Reading a Binder Surface on a Uma2 Family Endonuclease

The surface covered here belongs to a Uma2 family endonuclease from Oscillatoriales, and the binder is a 68-residue minibinder. Its central feature is an exposed target strand, N11 to L17, along which the binder's second strand runs, pairing backbone to backbone. Around it lie a loop with K8, Y9 and P10, a polar turn with S18, S20 and T21, the charged residues E15, D25 and K29, and a mostly greasy edge formed by L78, F91 and P102. Structures and outcomes alike are a model's computations; nothing here has been measured.

Target sequence: VVWEEGGKYPNIIVELLSSSTAKTDRTEKKKIYQEIFRTPEYFWFDPESLEFQGFALIQGTYQPITPNDMGHLWSEQLQLFLGVENRQLRFFSPDGVLVPTPEESATKSQNELITTQNQLGSIQNELVTTQNQLGSVQNELITTQNQLGSIQNELVTTQNQLQIERQQKDQLAAKLRELGIDPEQL

Starting binder, the first baseline: LYLYLDVDDDDRVVFVVFKSDGTLDAADALLRSLEASVDEDDGDYVLHFYKDGGNWTVEVEEEDDDDD

Folding the sequences together gives this model.
Amino acid sequence: VVWEEGGKYPNIIVELLSSSTAKTDRTEKKKIYQEIFRTPEYFWFDPESLEFQGFALIQGTYQPITPNDMGHLWSEQLQLFLGVENRQLRFFSPDGVLVPTPEESATKSQNELITTQNQLGSIQNELVTTQNQLGSVQNELITTQNQLGSIQNELVTTQNQLQIERQQKDQLAAKLRELGIDPEQL
Amino acid sequence: LYLYLDVDDDDRVVFVVFKSDGTLDAADALLRSLEASVDEDDGDYVLHFYKDGGNWTVEVEEEDDDDD
């Protein structure tokens, strides 16, 4: 069958209803879309009543699209769900996640930027604190190294003095033995 | 990809359709064209979605309340 007429008929029609739309008028439009346009998917949405219906063309006849558990209607043409969220007709991913508007995406990006800027500030403050702590530890290390050097010098001096005293003690002991005196009687 | 339909405070419907590349400029251009079409009175608005070469385009038609 040669129903394709150069791609001039839409793949999807979405009708946004007004308060003046008659039910008879919708029935006639649906018939035209089904029989003349042969449009694969037809939806209507009433922004005041929130009435939302969708039809898929199956073997030449519109069949109502069955909502999923969330009340969303699958569009085979878009590969997305359509549904009503916060009084608006919105798109949802195949995973059921709301597709953000450009305004929502921009706001999210701006909020993430603010959050990142705040995190950067906190990291910068922590860096300053860490640098200050490093300086304090470096000064303490210098002081400790100086004290260790002084203690090492004192130890050497004390060891040298002890050696000298041992030598003097030994010399006296030897001298006393030359005189016949037992040094351990001293 | 950014796709939505909205009803503003004046009961006009505004929606945005991005191509798969998701560029904001393309969405803004479509949105401005749609706003110009729906600034008029309270008739029905019919949105025609066309798929051509893997890309989507949208046309807006305002229908009068006449019974034709």

Predict the direction in which Y2→N and V13→Y, both in binder loops, together shift affinity for the target.
Result: Downward; predicted affinity drops by a large margin, and the baseline stays. Y2 lightly brushes the target's V99 and P100, and V13 does the same to L16 and P47. With the edits, the model no longer settles on a placement for either residue. Such slight starting contacts do not explain so large a loss, and the two edits cannot be separated.

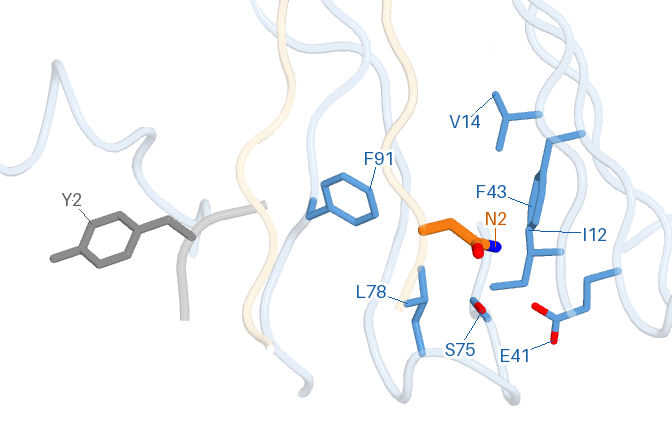
Close-up of Y2→N laid onto the earlier design's pose, old side chain gray, new one orange, and target residues including I12, V14, L78 and F91 blue. The close-ups each come from a single predicted structure, whose polar contacts are dashed; only those that persist from model to model count as bonds in the text.

Is the candidate with L3→V and F18→V in loops, plus Y50→F in the binder's second strand, an upgrade?
Result: No, more of a sidegrade; predicted affinity stays about the same, and the baseline is kept. L3 loses its contact with the target's F91, and F18 loses P102. F50 still covers K8, Y9 and P10, just as Y50 does. Phenylalanine keeps the aromatic ring, which probably explains why that patch stays covered without the hydroxyl.

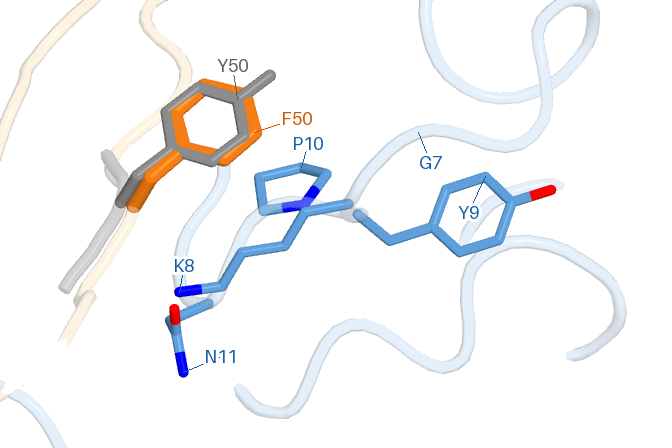
Close-up of Y50→F beside target residues K8, Y9 and P10.

Would A27→M and D28→Y in the binder's first helix, D42→G in a loop and H48→F in the second strand hurt the binder's grip on the target?
Result: No, the model expects them to improve it, so all four edits enter the new baseline. A27 and D28 have no steady contact. M27 now meets the target's L78 and F91, while Y28 lies against R90, F91, V99, P100 and T101 and hydrogen-bonds to R90 and to the backbone of F91 and V99. F48 keeps P10 and I13 and adds F37; G42 keeps a backbone hydrogen bond to S18. The likely gain is more nonpolar and aromatic cover, although L3 and Y4 give up contacts and no single edit earns the credit.

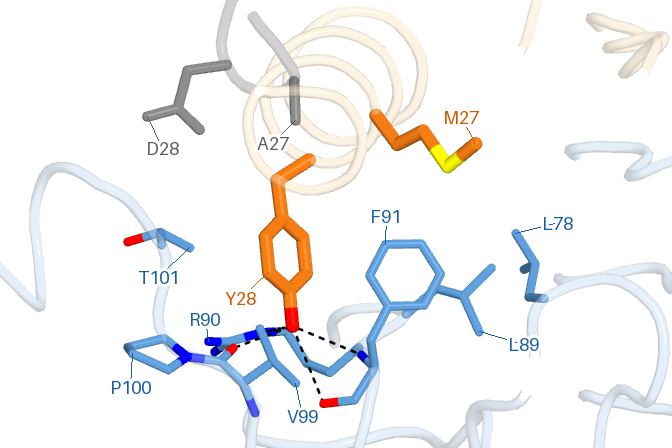
Close-up of D28→Y and A27→M, the old binder laid onto the new pose, near target residues L78, R90, F91 and V99.

Predict the direction in which Y45→W and F49→V, both in the binder's second strand, shift affinity.
Result: Downward; predicted affinity drops, and the baseline stands. Both positions keep their backbone pairing, W45 with the target's L16 and V49 with N11 and I12. W45 adds side-chain contact with L16, but V49 no longer reaches V14 as F49 does. Elsewhere, W56 loses N11 and I12. Reduced nonpolar cover may contribute, but the pair leaves the cause open.

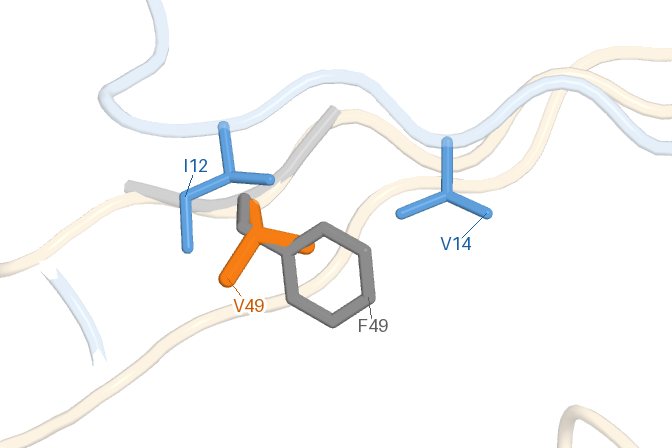
Close-up of F49→V beside target residues I12 and V14.

Is the candidate with K51→H in the second strand and W56→M in the third an upgrade?
Result: No, a downgrade by prediction, and neither edit is carried forward. Position 51 keeps its backbone hydrogen bonds to the target's K8 and N11, and H51 adds contact with N11 and Q77. W56, by contrast, covers N11, I12, Q77 and L78, whereas M56 only grazes the last two. Methionine lacks tryptophan's broad aromatic surface, a plausible reason for the loss, though the edits are not tested apart.

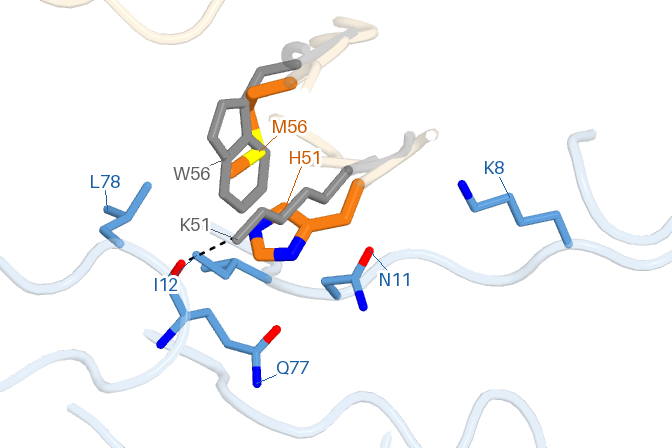
Close-up of K51→H and W56→M near target residues K8, N11, I12, Q77 and L78.

Would F18→V in a loop and D44→S in the second strand hurt the binder's grip?
Result: No, predicted binding holds about steady, and the baseline is unchanged. Residue 18 has no steady contact before or after. D44 hydrogen-bonds to the target's S18 and T21 and touches L17, but it also sits near E15, which carries the same charge. S44 keeps only L17. Relief from that repulsion may offset the lost hydrogen bonds.

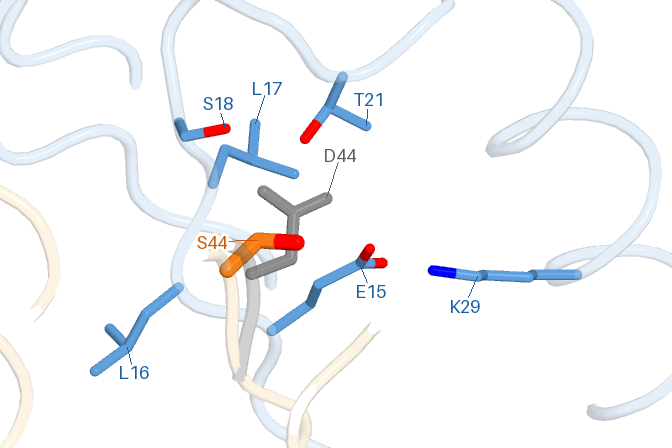
Close-up of D44→S near target residues E15, L17, S18, T21 and K29.

Predict the direction in which M27→Q and L31→Y in the first helix, with E63→F in the third strand, shift affinity.
Result: Downward; affinity is predicted to fall, and the baseline remains. M27 gives up the target's L78 and F91 for a faint touch on P102 as glutamine, and Y31 loses L31's contacts with L89 and F91. F63 still touches K29 but cannot form E63's salt bridge. D44 picks up a bridge to K29 instead, while Y28 loses R90. Trading greasy contact for a polar side chain at 27 may hurt, but three edits share the result.

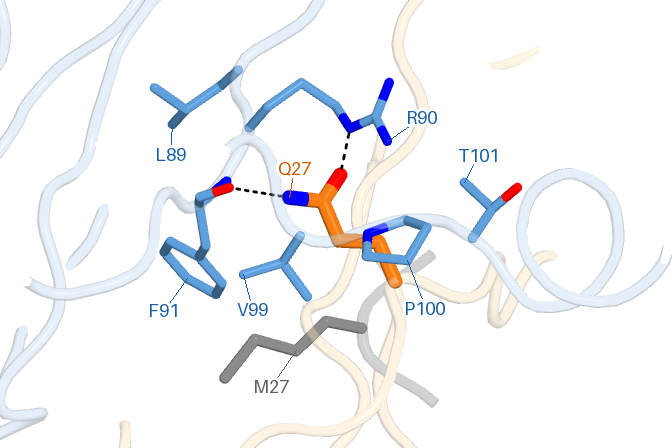
Close-up of M27→Q, the old binder laid onto the new pose, near target residues L89, R90, F91 and V99.

Is the candidate with G43→D in a loop and F49→L in the second strand an upgrade?
Result: Yes, an upgrade by prediction, and both edits join the baseline. D43, like G43, only skims the target's S18. L49 keeps the backbone pairing with N11 and I12 and the side-chain contact with I12, but loses V14. L24 gains V99, while M27 loses L78. These mixed changes do not clearly explain the improvement, nor show which edit matters.

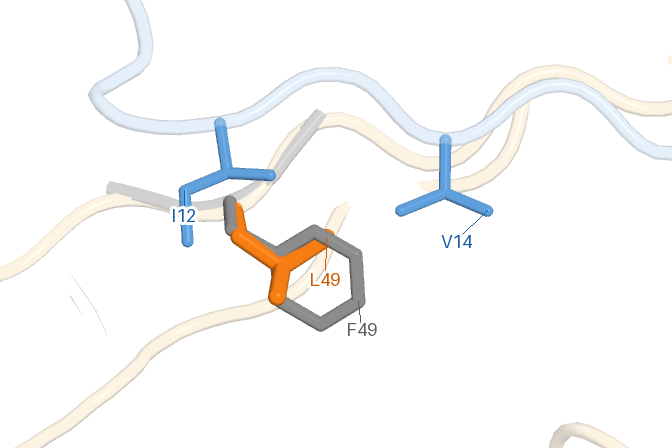
Close-up of F49→L beside target residues I12 and V14.

Would D39→P in the first helix and E63→Q in the third strand hurt the binder's grip?
Result: Yes, the model predicts weaker binding, and the baseline is retained. D39 sits near the target's E48, a like charge, and P39 has no steady contact. E63 forms a salt bridge with K29 despite having E15 and D25 nearby; Q63 only grazes K29. Neutral glutamine cannot replace that ionic pairing, a likely part of the loss. The binder also resettles, and L24 loses F91 and V99.

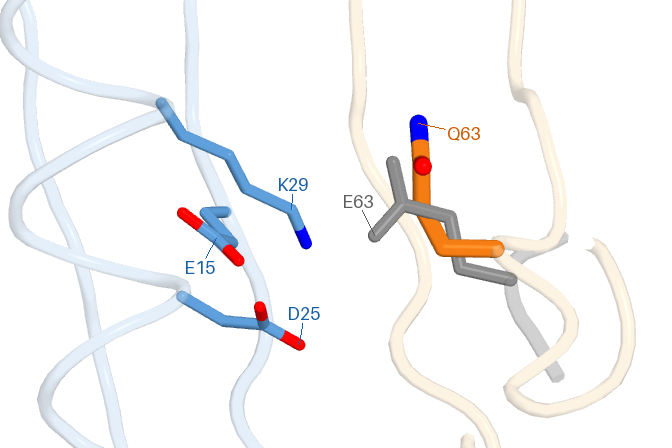
Close-up of E63→Q near target residues E15, D25 and K29.

Predict the direction in which L24→Y in a loop, K51→E in the second strand and E63→D in the third shift affinity.
Result: Downward; predicted affinity drops, and none of the three is adopted. Y24 keeps the target's L80 and gains L78, including a hydrogen bond to its backbone, but loses F91 and V99. E51 keeps the backbone bonds to K8 and N11, and D63 keeps the salt bridge with K29. The poorer greasy contact at 24 may matter, though K51's charge is reversed in the same candidate.

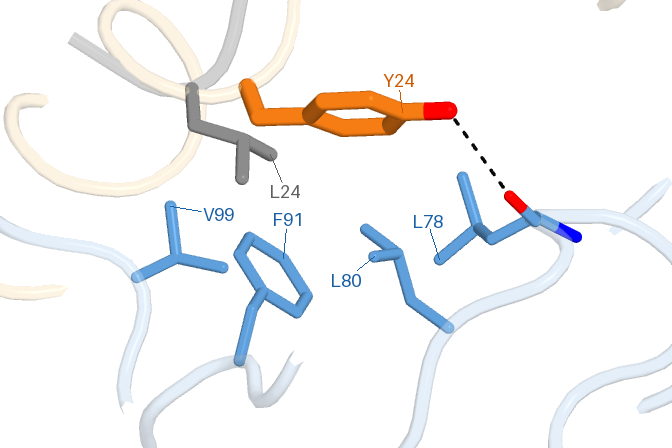
Close-up of L24→Y near target residues L78, L80, F91 and V99.

Is the candidate with D25→M and D39→P in the first helix and L49→I in the second strand an upgrade?
Result: No, a downgrade, with a large predicted loss; the baseline stays. M25 loses D25's contact with the target's P102, and P39 again has no steady contact. I49 preserves every listed contact of L49 with N11 and I12. The whole binder moves, and L24 loses L80, F91 and V99. Proline fits poorly within a helix, so P39 may contribute, but this candidate does not isolate it.

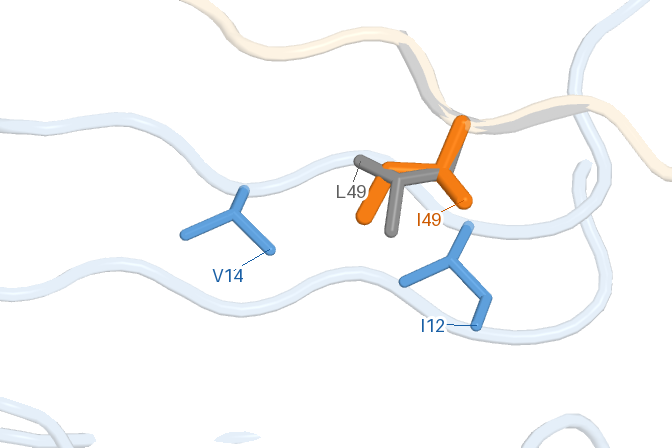
Close-up of L49→I beside target residues I12 and V14.

Would L31→R in the first helix, D43→W in a loop, L47→G in the second strand and E63→A in the third hurt the binder's grip?
Result: Yes, binding is predicted to weaken greatly, and the baseline is untouched. R31 loses the target's F91. G47 keeps backbone pairing with V14 but loses the side-chain contacts with V14 and L16. A63 gives up the salt bridge with K29, and W43 still only skims S18. Removing greasy and charged contacts together fits the size of the drop, but their shares are unknown.

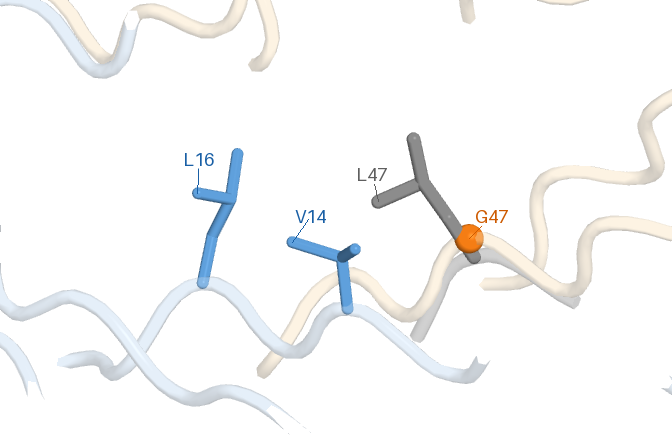
Close-up of L47→G beside target residues V14 and L16.

Predict the direction in which E35→M in the first helix, with Y50→L and D52→E in the second strand, shifts affinity.
Result: Neither direction; predicted affinity is about unchanged, and the baseline carries on. M35 keeps the target's P47 and adds F45. L50 still covers K8, Y9 and P10, and E52 touches K8 as faintly as D52. Leucine is nonpolar enough to hold the patch at 50, which fits the flat result.

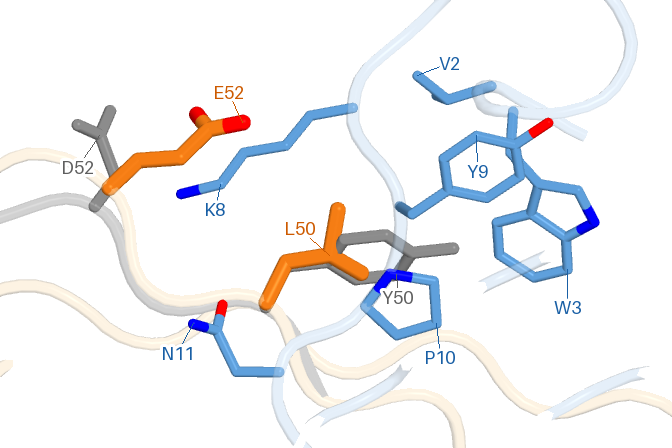
Close-up of Y50→L and D52→E near target residues W3, K8, Y9 and P10.

Is the candidate with D10→E and R12→N in loops, Y28→N in the first helix and L49→I in the second strand an upgrade?
Result: No, more of a sidegrade; affinity is predicted to be about the same, and the baseline holds. N28 keeps the target's F91 and T101 but loses R90, V99, P100 and the hydrogen bonds. N12 loses V1, E10 changes nothing, and I49 keeps L49's contacts. New contacts from R32 to T101 and from E35 to L16 and Q88 may compensate.

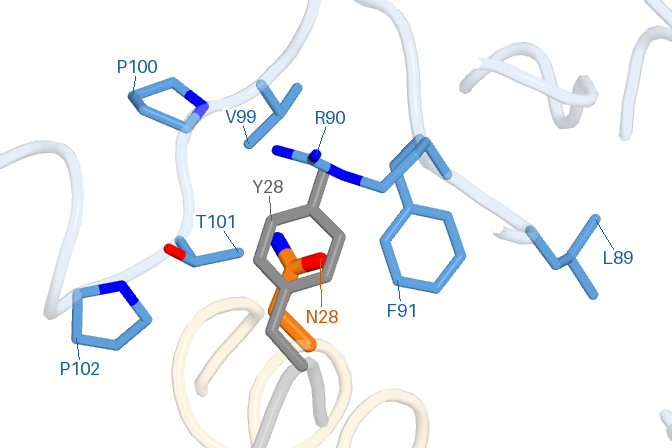
Close-up of Y28→N near target residues R90, F91, V99, P100 and T101.

Would L24→F in a loop and D44→N in the second strand hurt the binder's grip?
Result: Yes, weaker binding is predicted, and the baseline is kept. F24 loses L24's contacts with the target's L80, F91 and V99. N44 keeps L17 and the hydrogen bonds to S18 and T21 while shedding the charge near E15. The loss at 24 is the more visible change, so a bulky ring may suit that spot poorly, but the edits are paired.

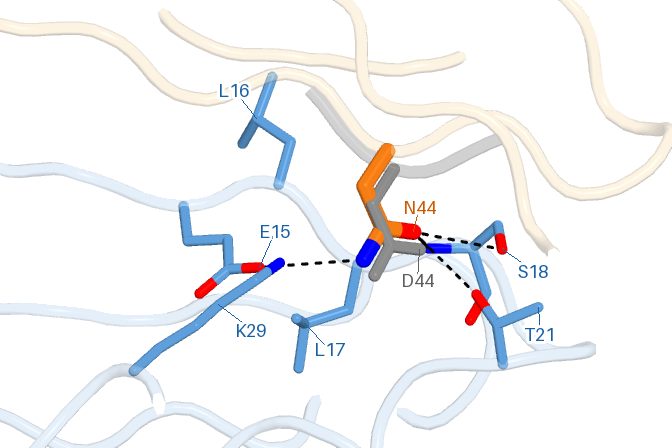
Close-up of D44→N near target residues E15, L17, S18 and T21.

Predict the direction in which D8→E and G42→S in loops, R32→A in the first helix and K51→R in the second strand shift affinity.
Result: Downward; the model expects affinity to drop, and the baseline is unchanged. S42 loses the backbone hydrogen bond to the target's S18, and L24 loses V99. E8 and A32 give up only faint touches on V1 and Q88. R51 keeps the backbone bonds to K8 and N11 and the positive charge. The lost bond at 42 may contribute, but four edits are mixed.

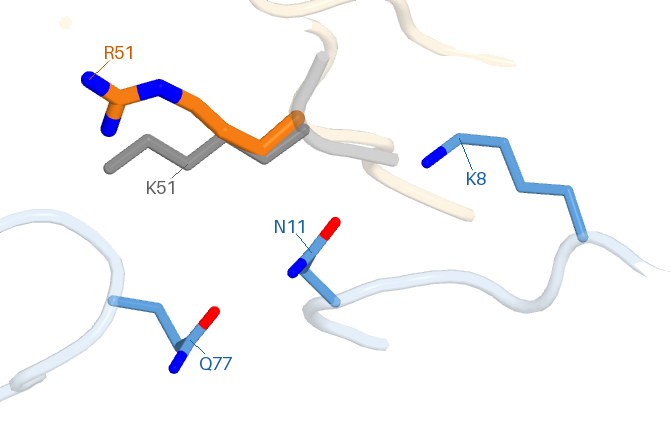
Close-up of K51→R near target residues K8, N11 and Q77.

Is the candidate with L24→V in a loop, Y28→D and D39→E in the first helix and L49→F in the second strand an upgrade?
Result: No, more of a sidegrade, with predicted affinity about the same; the baseline remains. V24 keeps the target's L80, F91 and V99. D28 swaps Y28's wide contact for F91 and a salt bridge with R90. E39 touches P47, and F49 regains V14. The opposite charges of D28 and R90 may offset the lost aromatic cover.

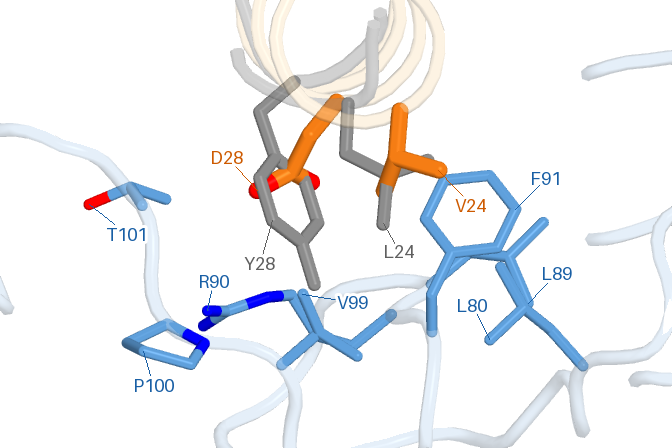
Close-up of Y28→D and L24→V near target residues L80, R90, F91 and V99.

Would R12→L in a loop, D41→T at the first helix and E59→N in the third strand hurt the binder's grip?
Result: No, they are predicted to improve it, and all three edits enter the baseline. E59 only grazes the target's V1, whereas N59 hydrogen-bonds to the backbone of V2 and to E5. Y50 also gains a hydrogen bond to V2's backbone. L12 loses R12's contact with V1, and residue 41 has no steady contact either way. Neutral, polar asparagine can bond beside E5 without adding a like charge, a plausible reason for the gain, though the edits come together.

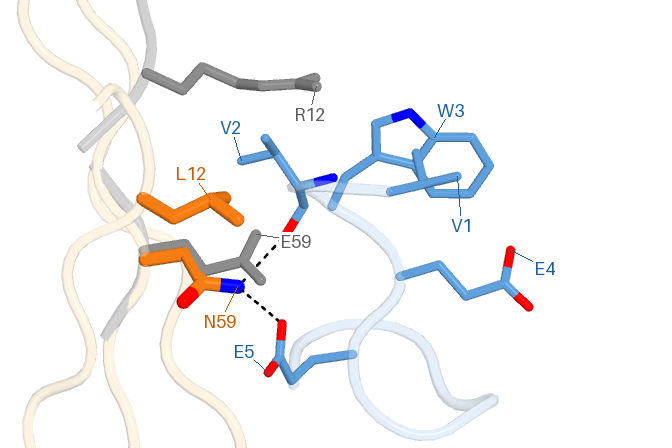
Close-up of E59→N and R12→L near target residues V1, V2 and E5.

This baseline is the overall best, with predicted affinity far above the starting design's. It carries A27→M, D28→Y, D42→G, H48→F, G43→D, F49→L, R12→L, D41→T and E59→N.

Final binder: LYLYLDVDDDDLVVFVVFKSDGTLDAMYALLRSLEASVDETGDDYVLFLYKDGGNWTVNVEEEDDDDD

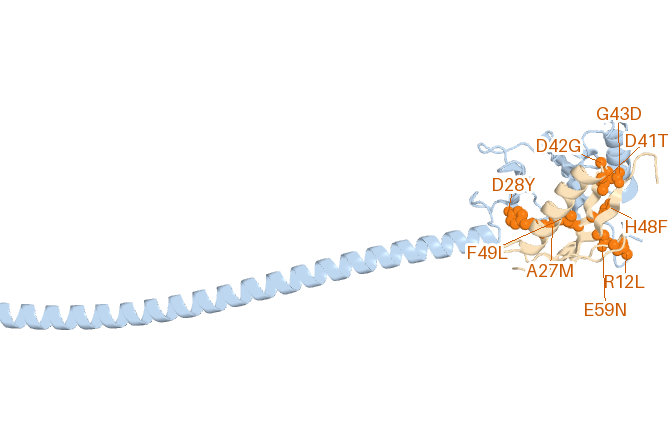
The whole final complex, target pale blue and binder pale orange, with side chains that differ from the start shown as orange spheres.

What does this target want from a binder? Along N11 to L17, the predictions favor a paired strand with nonpolar side chains at 47 and 49. Leucine serves at both; at 49, isoleucine and phenylalanine also appear in candidates that hold steady. W56 gives broad aromatic cover over N11, I12, Q77 and L78, and its one replacement, methionine, appears in a weaker candidate. Position 50 wants a sizeable nonpolar surface over K8, Y9 and P10, and tolerates tyrosine, phenylalanine or leucine.

Around F91, the predictions favor greasy side chains at 24, 27 and 31. Leucine or valine suits 24, while tyrosine and phenylalanine there accompany losses. Y28 adds wide contact, yet asparagine and aspartate appear in steady candidates, so it looks helpful rather than essential.

For the polar parts, an acid at 63 can pair with K29; every candidate that removes this charge fares worse, though always alongside other edits. Even aspartate, which keeps the bridge, appears in a weaker mixture. At 44, a polar residue suits S18 and T21, but serine's flat result warns against overvaluing those bonds. At 59, asparagine is favored near V2 and E5.

The predictions advise against proline at 39, polar or charged replacements at 27 and 31, and glycine at 47. Each warning comes from combined edits, so each is a lead to test singly, not a settled rule.